# Mutating a nanobody against aminoglycoside N(6')-acetyltransferase type 1

The target is aminoglycoside N(6')-acetyltransferase type 1 from Pseudomonadota: MRALLWPGDHELEIGAHFDGGPATAAVFVVDLGDGRLGGFIEVGARAYAEGCDTSPVAYVEGWWVDEDLRRKGVGAALMRAGEAWARERGFAEIASDALIENAVSLAAHRALGFQEIERIVCFAKAL

The starting nanobody is: QVQLQESGGGLVQPGGSLRLSCAASGTIRRLRLMGWYRQAPGKERELVASIFSFDGTYYAESVEGRFTISRDNVKNTLYLQMNSLKPEDTAMYYCRDFITNSWGQGTQVTVSS

Predicted complex (target, then binder):
């Protein structure tokens, strides 16, 4: 899939990137046309996500936009690509997470229609 | 709070190889969304390679086919194998954790002509 954005003086392209990843996940990248990466979204599946009624659920594992490209619709375009991938694969819901202190990500999620479900503390122990 | 420490830089002849390491510590338990950047004097910091949660990778065109990013989640270490090095690869190299937006202090790579 390929999407074109026209910010400023050069063309932005969003394309699927499949190097080394499993078929059950996808990465979409924004290429700045000069070999630099302007942003990406990684989407996959999880068996469960809080606030979702279906399983498996599509899951945003990463969503990043270069600071120079923020507020130009690049993040939304990346999310639309991830959502389109999820719909094509039959997912009915998409979930995500962000660090509690990441105000920019929290605001971006809300702007794109995500509802905050919970805040959690995670524990892990090596065996 | 994650702390990142790069190592493995040095002086090398053109055509040579180096392997950079980035040791992660602190509250991070697994390396998920990581990258290597570099910055040459007077230039902007640029992404060299990234590795995603499910082991997909992305490389800048200038290094594709020569550099390989990998990680070891038992050791919490990110690697950059750098082969066929060129003088243009001379830079300070930094690792980055995209989830926490954390950076290491950098390791210098110098490829002498």
């Amino acid at each position: 899939m390929r999407a074109l954005l026209w910010p400023g003086d050069h063309e932005l392209e969003i394309g699927a990137h499949f190097d080394g990843g499993p078929a059950t996940a996808a990465v979409f990248v924004v290429d700045l046309g000069d070999g630099r990466l302007g942003g990406f979204i990684e989407v996959g599946a999880r068996a469960y996500a809080e606030g979702c009624d279906t399983s498996p659920v599509a899951y945003v594992e990463g969503w990043w936009v270069d600071e120079d490209l923020r507020r130009k619709g690049v993040g939304a375009a990346l999310m639309r690509a991830g959502e389109a991938w999820a719909r094509e694969r039959g997912f009915a819901e998409i979930a995500s997470d962000a660090l509690i202190e990441n105000a920019v990500s929290l605001a971006a999620h809300r702007a794109l229609g995500f509802q905050e479900i919970e805040r959690i503390v995670c524990f892990a122990k090596a065996l | 709070q994650v702390q990142l420490q790069e190592s493995g830089g040095g002086l090398v002849q053109p055509g040579g190889s180096l392997r950079l390491s980035c040791a992660a510590s602190g509250t991070i338990r697994r390396l998920r969304l990581m990258g290597w950047y570099r910055q040459a004097p007077g230039k902007e910091r640029e992404l060299v390679a990234s590795i995603f949660s499910f082991d997909g990778t992305y490389y800048a065109e200038s290094v594709e086919g020569r550099f390989t990013i990998s990680r070891d989640n038992v050791k919490n270490t990110l690697y950059l194998q750098m082969n066929s090095l060129k003088p243009e690869d001379t830079a300070m190299y930094y690792c980055r954790d995209f989830i926490t937006n954390s950076w290491g202090q950098g390791t210098q790579v110098t490829v002498s002509s």

All structures and outcomes here are computed predictions, untested by experiment.

## p.Gly56Thr/p.Phe98Tyr

With p.Gly56Thr/p.Phe98Tyr, in the nanobody's CDR2 and CDR3 loops (numbered sequentially along the chain), predicted binding is much stronger than at the start. Gly56 only grazes the target's Asp19 to Gly21 loop, whereas threonine has a side chain to rest against target His17 and Val27. Tyr98 keeps phenylalanine's aromatic contacts with target Phe40 and Trp64, and binder Tyr58 gains a hydrogen bond to target Asp31. Filling the space at 56 plausibly helps, though either mutation could contribute. This variant becomes the baseline.

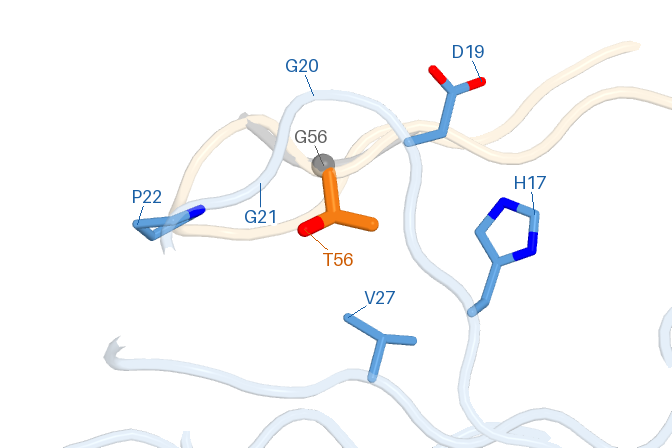
The p.Gly56Thr site beside target His17, Asp19 and Val27, with the old residue in gray, the new one in orange and the target's residues in blue. Throughout, dashed lines are the polar contacts of just the one model drawn; the text goes by what most predictions agree on, which may be fewer bonds.

## p.Arg29Asp/p.Phe54Ile

Predicted binding is much weaker for p.Arg29Asp/p.Phe54Ile, so the baseline stays. Arg29, in CDR1, hardly reaches the target, while Phe54, in CDR2, lies against target Pro22, Ala25, Glu42 and Glu61. The variant has no reliable placement, so its contacts cannot explain the loss. Added negative charge may suit this acidic site poorly, or isoleucine, which branches close to the backbone, may fit badly.

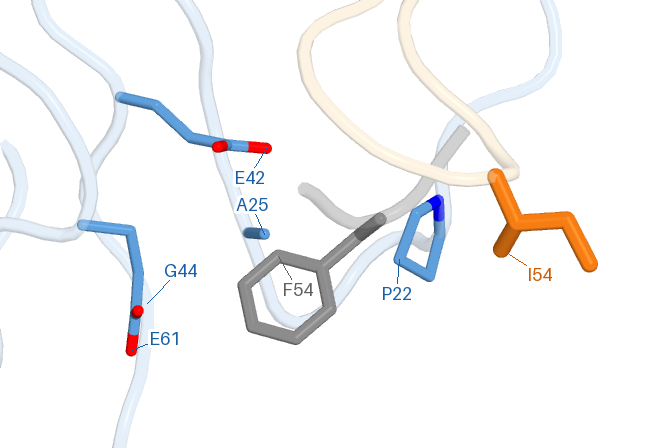
The p.Phe54Ile mutation, overlaid on the baseline's pose, near target Pro22, Ala25, Glu42 and Glu61.

## p.Phe54Leu/p.Thr56Asn

The CDR2 pair p.Phe54Leu/p.Thr56Asn makes predicted binding much weaker. Leu54 keeps most of phenylalanine's contacts, missing only target Ala25. The more polar Asn56 hydrogen-bonds to the backbone of target Gly21 but leaves His17. Nearby, binder Arg32 loses its salt bridge to target Glu61, and binder Ser53 trades a hydrogen bond to target Glu42 for one to the Glu61 backbone. Asparagine may be pulling the loop out of position, although its effect is not isolated.

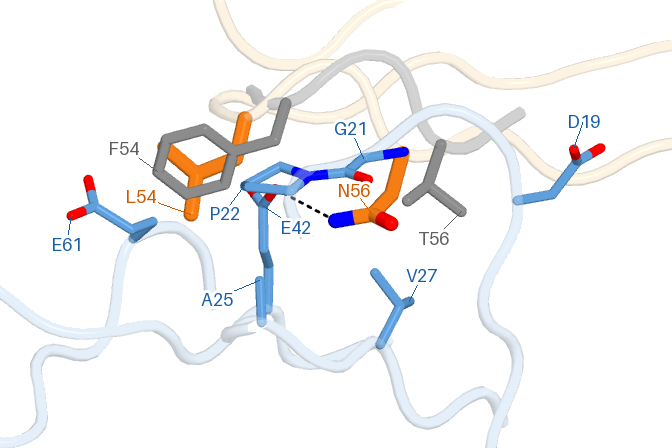
The p.Phe54Leu/p.Thr56Asn sites with target Gly21, Pro22, Val27 and Glu42.

## p.Thr56Met/p.Tyr98Met

Introducing p.Thr56Met/p.Tyr98Met gives much weaker predicted binding, and where this variant sits on the target is uncertain. In the baseline, compact Thr56 fits against target His17 and Val27, and the Tyr98 ring meets target Phe40 and Trp64. Long, flexible methionine could be too large for the first site or a poor substitute for a flat ring at the second.

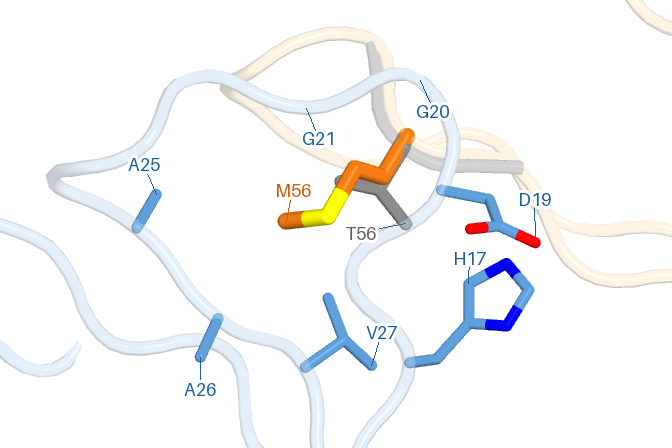
The p.Thr56Met mutation beside target His17, Asp19 and Val27.

## p.Arg32Leu/p.Thr56Arg

For p.Arg32Leu/p.Thr56Arg, predicted binding is far weaker, and no dependable arrangement of the complex emerges. Leucine cannot reproduce the salt bridge between CDR1's Arg32 and target Glu61. Arginine at 56 also puts a long, charged side chain where threonine sits against target His17 and Val27. Crowding there is a reasonable suspect, but either change could be responsible.

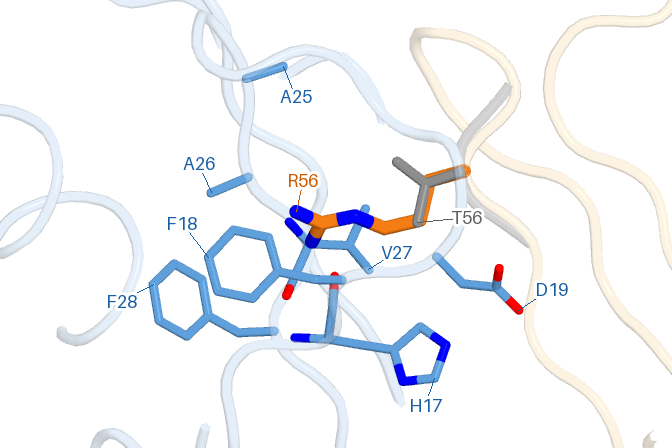
The p.Thr56Arg mutation, overlaid on the baseline's pose, near target His17, Phe18 and Val27.

## p.Leu33Phe/p.Ile99Met

Predicted binding becomes stronger with p.Leu33Phe/p.Ile99Met, and both mutations join the baseline. In CDR1, Leu33 touches only target Phe40, while the larger phenylalanine also covers Glu42, Glu61 and Gly62. Glycine has no side chain, so it can leave room for a ring to lie close to the strand.

In CDR3, methionine exchanges isoleucine's contact with target Leu99 for Phe40 and Gly62. Binder Tyr98 adds a backbone hydrogen bond to target Trp64 and picks up target Leu37, which binder Tyr58 releases. The nanobody's framework residue Glu46 also meets target Gly35. Together, the mutations appear to tighten packing around target Phe40.

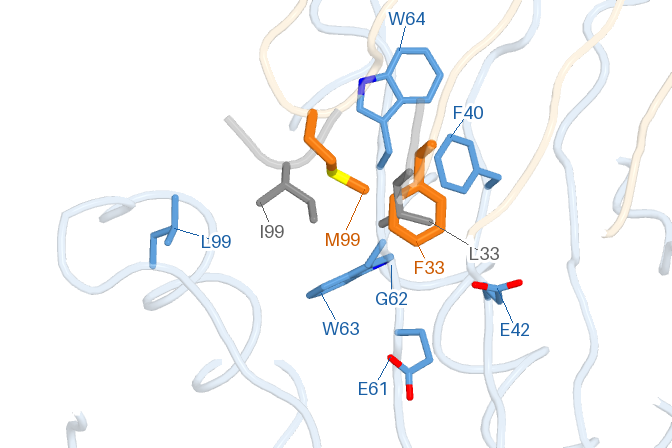
The p.Leu33Phe/p.Ile99Met sites with target Phe40, Glu42, Gly62 and Leu99.

## p.Tyr98Arg/p.Asn101Lys

Changing CDR3 by p.Tyr98Arg/p.Asn101Lys leaves predicted binding much weaker. Arg98 still touches target Trp64 but lacks tyrosine's backbone hydrogen bond and its contacts with target Leu37 and Phe40. Asn101 only skims target Glu67, whereas Lys101 reaches Trp64 and brings its positive charge near target Arg70. Binder Arg96 and Met99 lose packing too. Disruption of the hydrophobic cluster is a likely cause, perhaps compounded by repulsion.

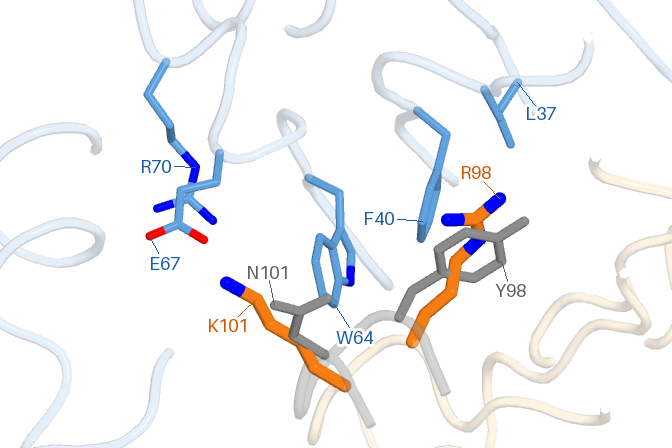
The p.Tyr98Arg/p.Asn101Lys sites with target Leu37, Phe40, Trp64 and Arg70.

## p.Asp55Arg/p.Tyr98Leu

The variant p.Asp55Arg/p.Tyr98Leu shows much weaker predicted binding and cannot be placed with confidence. Asp55 has little contact to lose, just brushing target Asp19 and Gly20, whereas Tyr98 spans target Leu37, Phe40 and Trp64. Leucine is hydrophobic but may be too small to replace that ring. Arginine could also disturb CDR2.

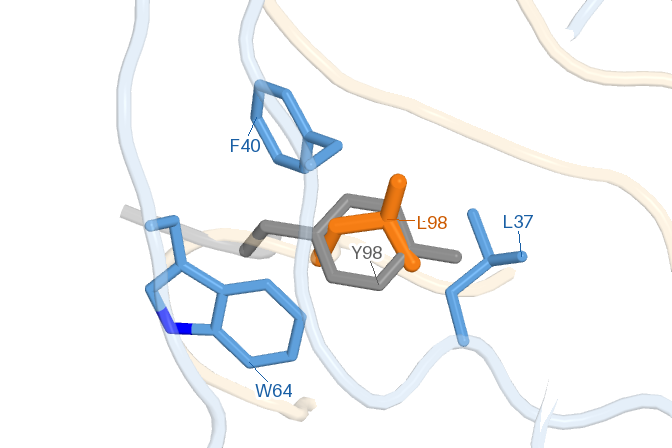
The p.Tyr98Leu mutation beside target Leu37, Phe40 and Trp64.

## p.Phe33Trp/p.Ser53Arg

Predicted binding is essentially unchanged by p.Phe33Trp/p.Ser53Arg, and neither mutation is kept. Trp33 covers much the same surface as phenylalanine and hydrogen-bonds to target Glu42. Arg53 gives up serine's side-chain hydrogen bond to that glutamate and forms a salt bridge with target Glu61, close to the like-charged target Arg46. Binder Arg32 loses those same charge interactions, so one arginine seems simply to replace the other.

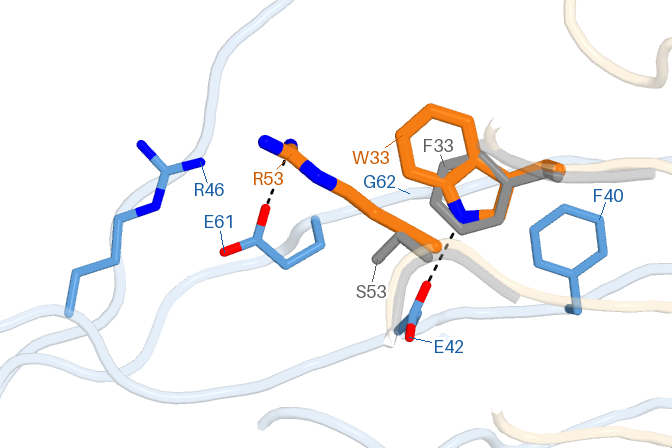
The p.Phe33Trp/p.Ser53Arg sites with target Phe40, Glu42, Arg46 and Glu61.

## p.Phe54Leu/p.Asp55Gly

With p.Phe54Leu/p.Asp55Gly, predicted binding is stronger, making this the new baseline. Leu54 preserves phenylalanine's contacts with target Pro22, Ala25, Glu42 and Glu61, and Gly55 makes only glancing contact, as aspartate does. Binder Met99 gains target Trp64, while binder Ser53 loses its side-chain hydrogen bond to target Glu42.

These contacts do not readily explain the gain. Glycine may ease the loop's turn, or removing a negative charge near target Asp19 may help. Since Leu54 also appears in the much weaker variant with Asn56, the accompanying mutation seems to matter.

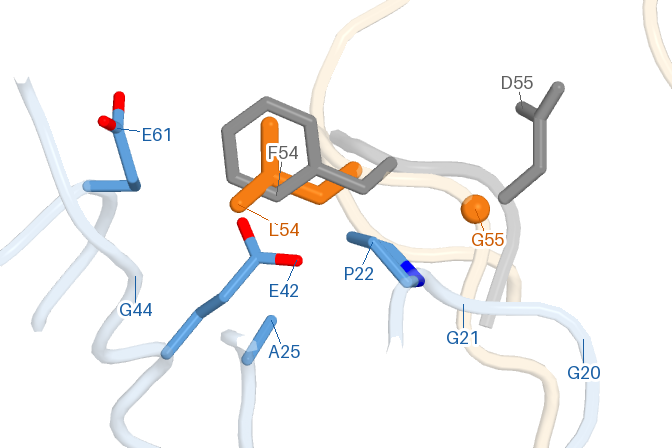
The p.Phe54Leu/p.Asp55Gly sites with target Gly20, Pro22, Ala25 and Glu42.

## p.Leu54Ile/p.Met99Ser

Much weaker predicted binding follows p.Leu54Ile/p.Met99Ser. Ile54 retains most of leucine's contacts but loses target Glu61. Small, polar Ser99 makes no lasting contact, where methionine reaches target Phe40 and Trp64. A new backbone hydrogen bond from binder Thr57 to target His17 apparently cannot make up for the lost packing.

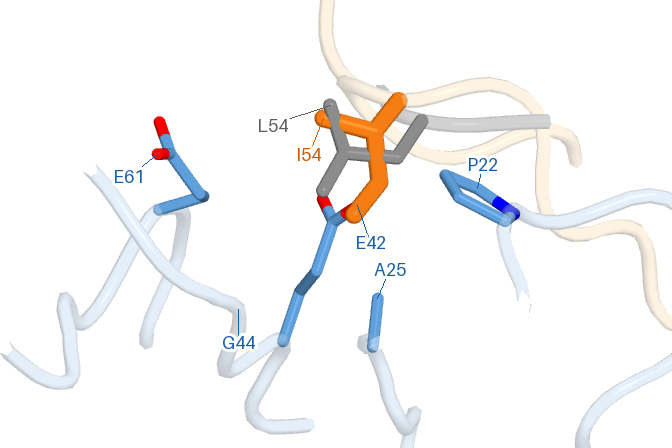
The p.Leu54Ile mutation beside target Pro22, Ala25, Glu42 and Glu61.

## p.Phe33Lys/p.Thr57Ser

The pair p.Phe33Lys/p.Thr57Ser makes predicted binding far weaker. Ser57 keeps threonine's backbone hydrogen bond with target Asp19, which points suspicion toward position 33. Lys33 still touches target Phe40 and Gly62 and bonds to the Glu61 backbone, but it stops packing against Glu42 and Glu61 and forms no salt bridge with either. Binder Leu54 and Met99 also lose contacts. Despite its acidic residues, this patch seems to prefer a broad ring at 33.

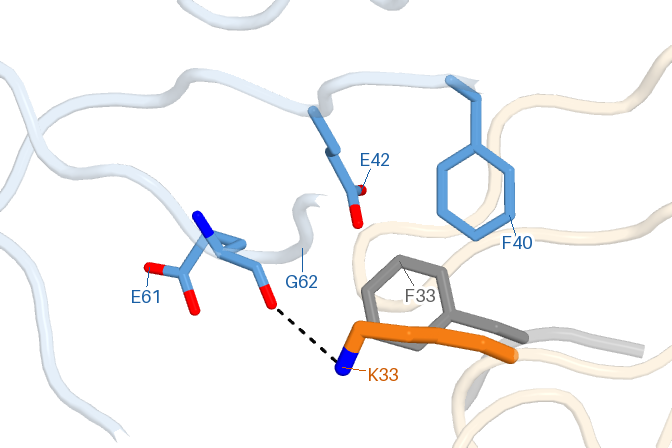
The p.Phe33Lys mutation among target Phe40, Glu42, Glu61 and Gly62.

## p.Tyr58His/p.Met99Val

Predicted binding is much weaker after p.Tyr58His/p.Met99Val. In CDR2, Tyr58 lies across target His17, Val29 and Asp31 and hydrogen-bonds to the aspartate. The smaller histidine keeps only His17. Val99 has no consistent contact in place of methionine's with target Phe40 and Trp64. Both replacements probably lack the necessary reach.

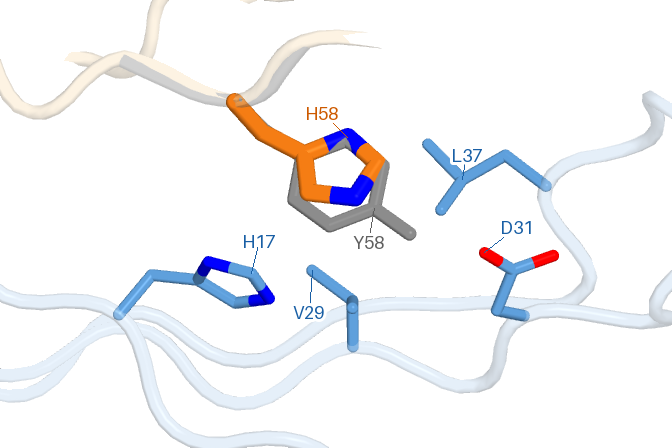
The p.Tyr58His mutation beside target His17, Val29 and Asp31.

## p.Phe33Tyr/p.Tyr58Arg

For p.Phe33Tyr/p.Tyr58Arg, predicted binding is weaker. Tyr33 adds hydrogen bonds to target Glu42 and the backbone of Glu61 and Gly62, but loses packing against Glu61. Arg58 keeps target His17 and Val29, hydrogen-bonds to the histidine and forms a salt bridge with Asp31. These contacts look favorable and do not explain the result. Possibly the new bonds fail to repay the cost of stripping water from polar groups.

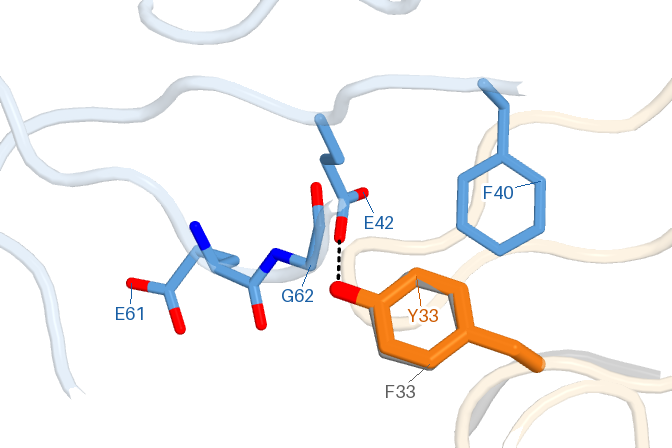
The p.Phe33Tyr mutation among target Phe40, Glu42, Glu61 and Gly62.

## p.Phe33Leu/p.Ser53Tyr

The variant p.Phe33Leu/p.Ser53Tyr has much weaker predicted binding. Returning to leucine at 33 keeps target Phe40 and Gly62 but gives up Glu42 and Glu61. Tyr53 retains serine's backbone hydrogen bond to target Glu42 and adds packing against Glu61. Farther away, binder Tyr98 loses target Leu37 and its backbone bond to Trp64, suggesting that moving the bulk from 33 to 53 shifts the wider interface.

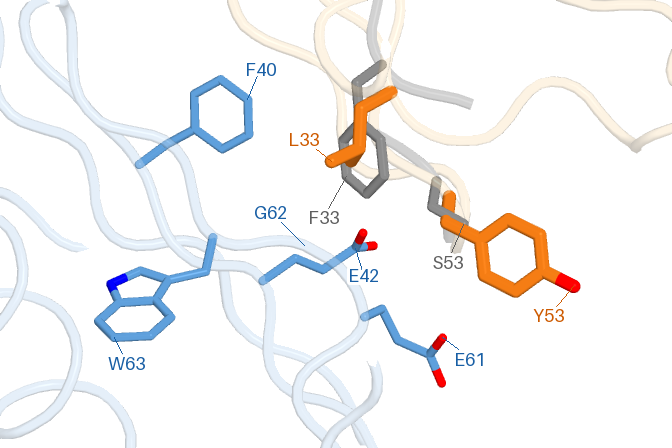
The p.Phe33Leu/p.Ser53Tyr sites with target Phe40, Glu42, Glu61 and Gly62.

## p.Phe52Leu/p.Tyr58Asn

Replacing two CDR2 rings through p.Phe52Leu/p.Tyr58Asn gives far weaker predicted binding. Leu52 keeps target Val27 and Phe40 and adds Glu42. Asn58 hydrogen-bonds to target His17 and touches Phe18, but loses tyrosine's hold on Val29 and Asp31. Binder Phe33, Leu54 and Thr56 also lose packing, so one or both rings may help seat their neighbors.

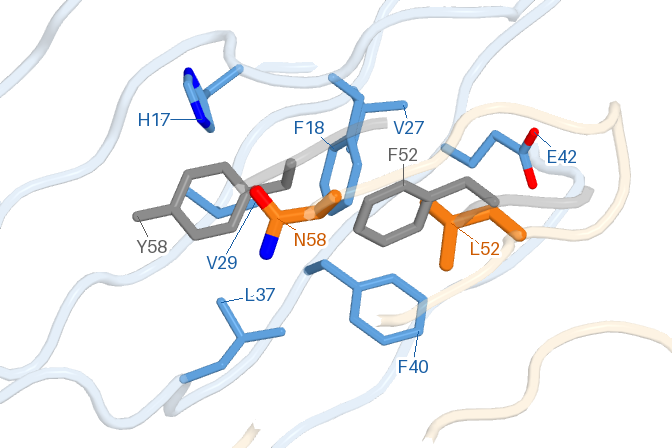
The p.Phe52Leu/p.Tyr58Asn sites with target His17, Val27, Val29 and Phe40.

## What this target wants from a binder

The best design carries p.Leu33Phe/p.Phe54Leu/p.Asp55Gly/p.Gly56Thr/p.Phe98Tyr/p.Ile99Met, and its predicted binding is much stronger than the starting nanobody's.

Its sequence is: QVQLQESGGGLVQPGGSLRLSCAASGTIRRLRFMGWYRQAPGKERELVASIFSLGTTYYAESVEGRFTISRDNVKNTLYLQMNSLKPEDTAMYYCRDYMTNSWGQGTQVTVSS

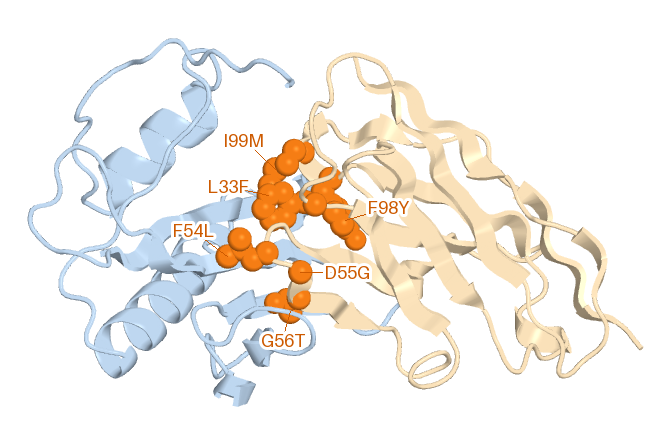
The whole final complex, with the target in pale blue, the binder in pale orange and side chains that differ from the start as orange spheres.

The predictions favor broad hydrophobic coverage around target Phe40 and Trp64. The binder supplies it with rings at 33, 52 and 98 and a long methionine at 99. At 33, phenylalanine is the residue retained, and tryptophan appears tolerated alongside Arg53.

In CDR2, they favor leucine at 54 paired with glycine at 55, a compact threonine at 56 against target His17 and Val27, and a tyrosine at 58 that reaches target Val29 and Asp31. Polar contacts frame this packing: binder Arg32 pairs with target Glu61, and backbone hydrogen bonds link binder positions 53 and 54 to target Glu42 and position 57 to target Asp19.

Because the mutations come in pairs, rules for single positions remain inferences. Still, the predictions disfavor variants that remove the ring at 33 or 98, replace Tyr58, shorten Met99, enlarge Thr56 or put isoleucine at 54. Even beside the target's acidic residues, they favor keeping close packing over trading it for extra positive charges or hydrogen bonds.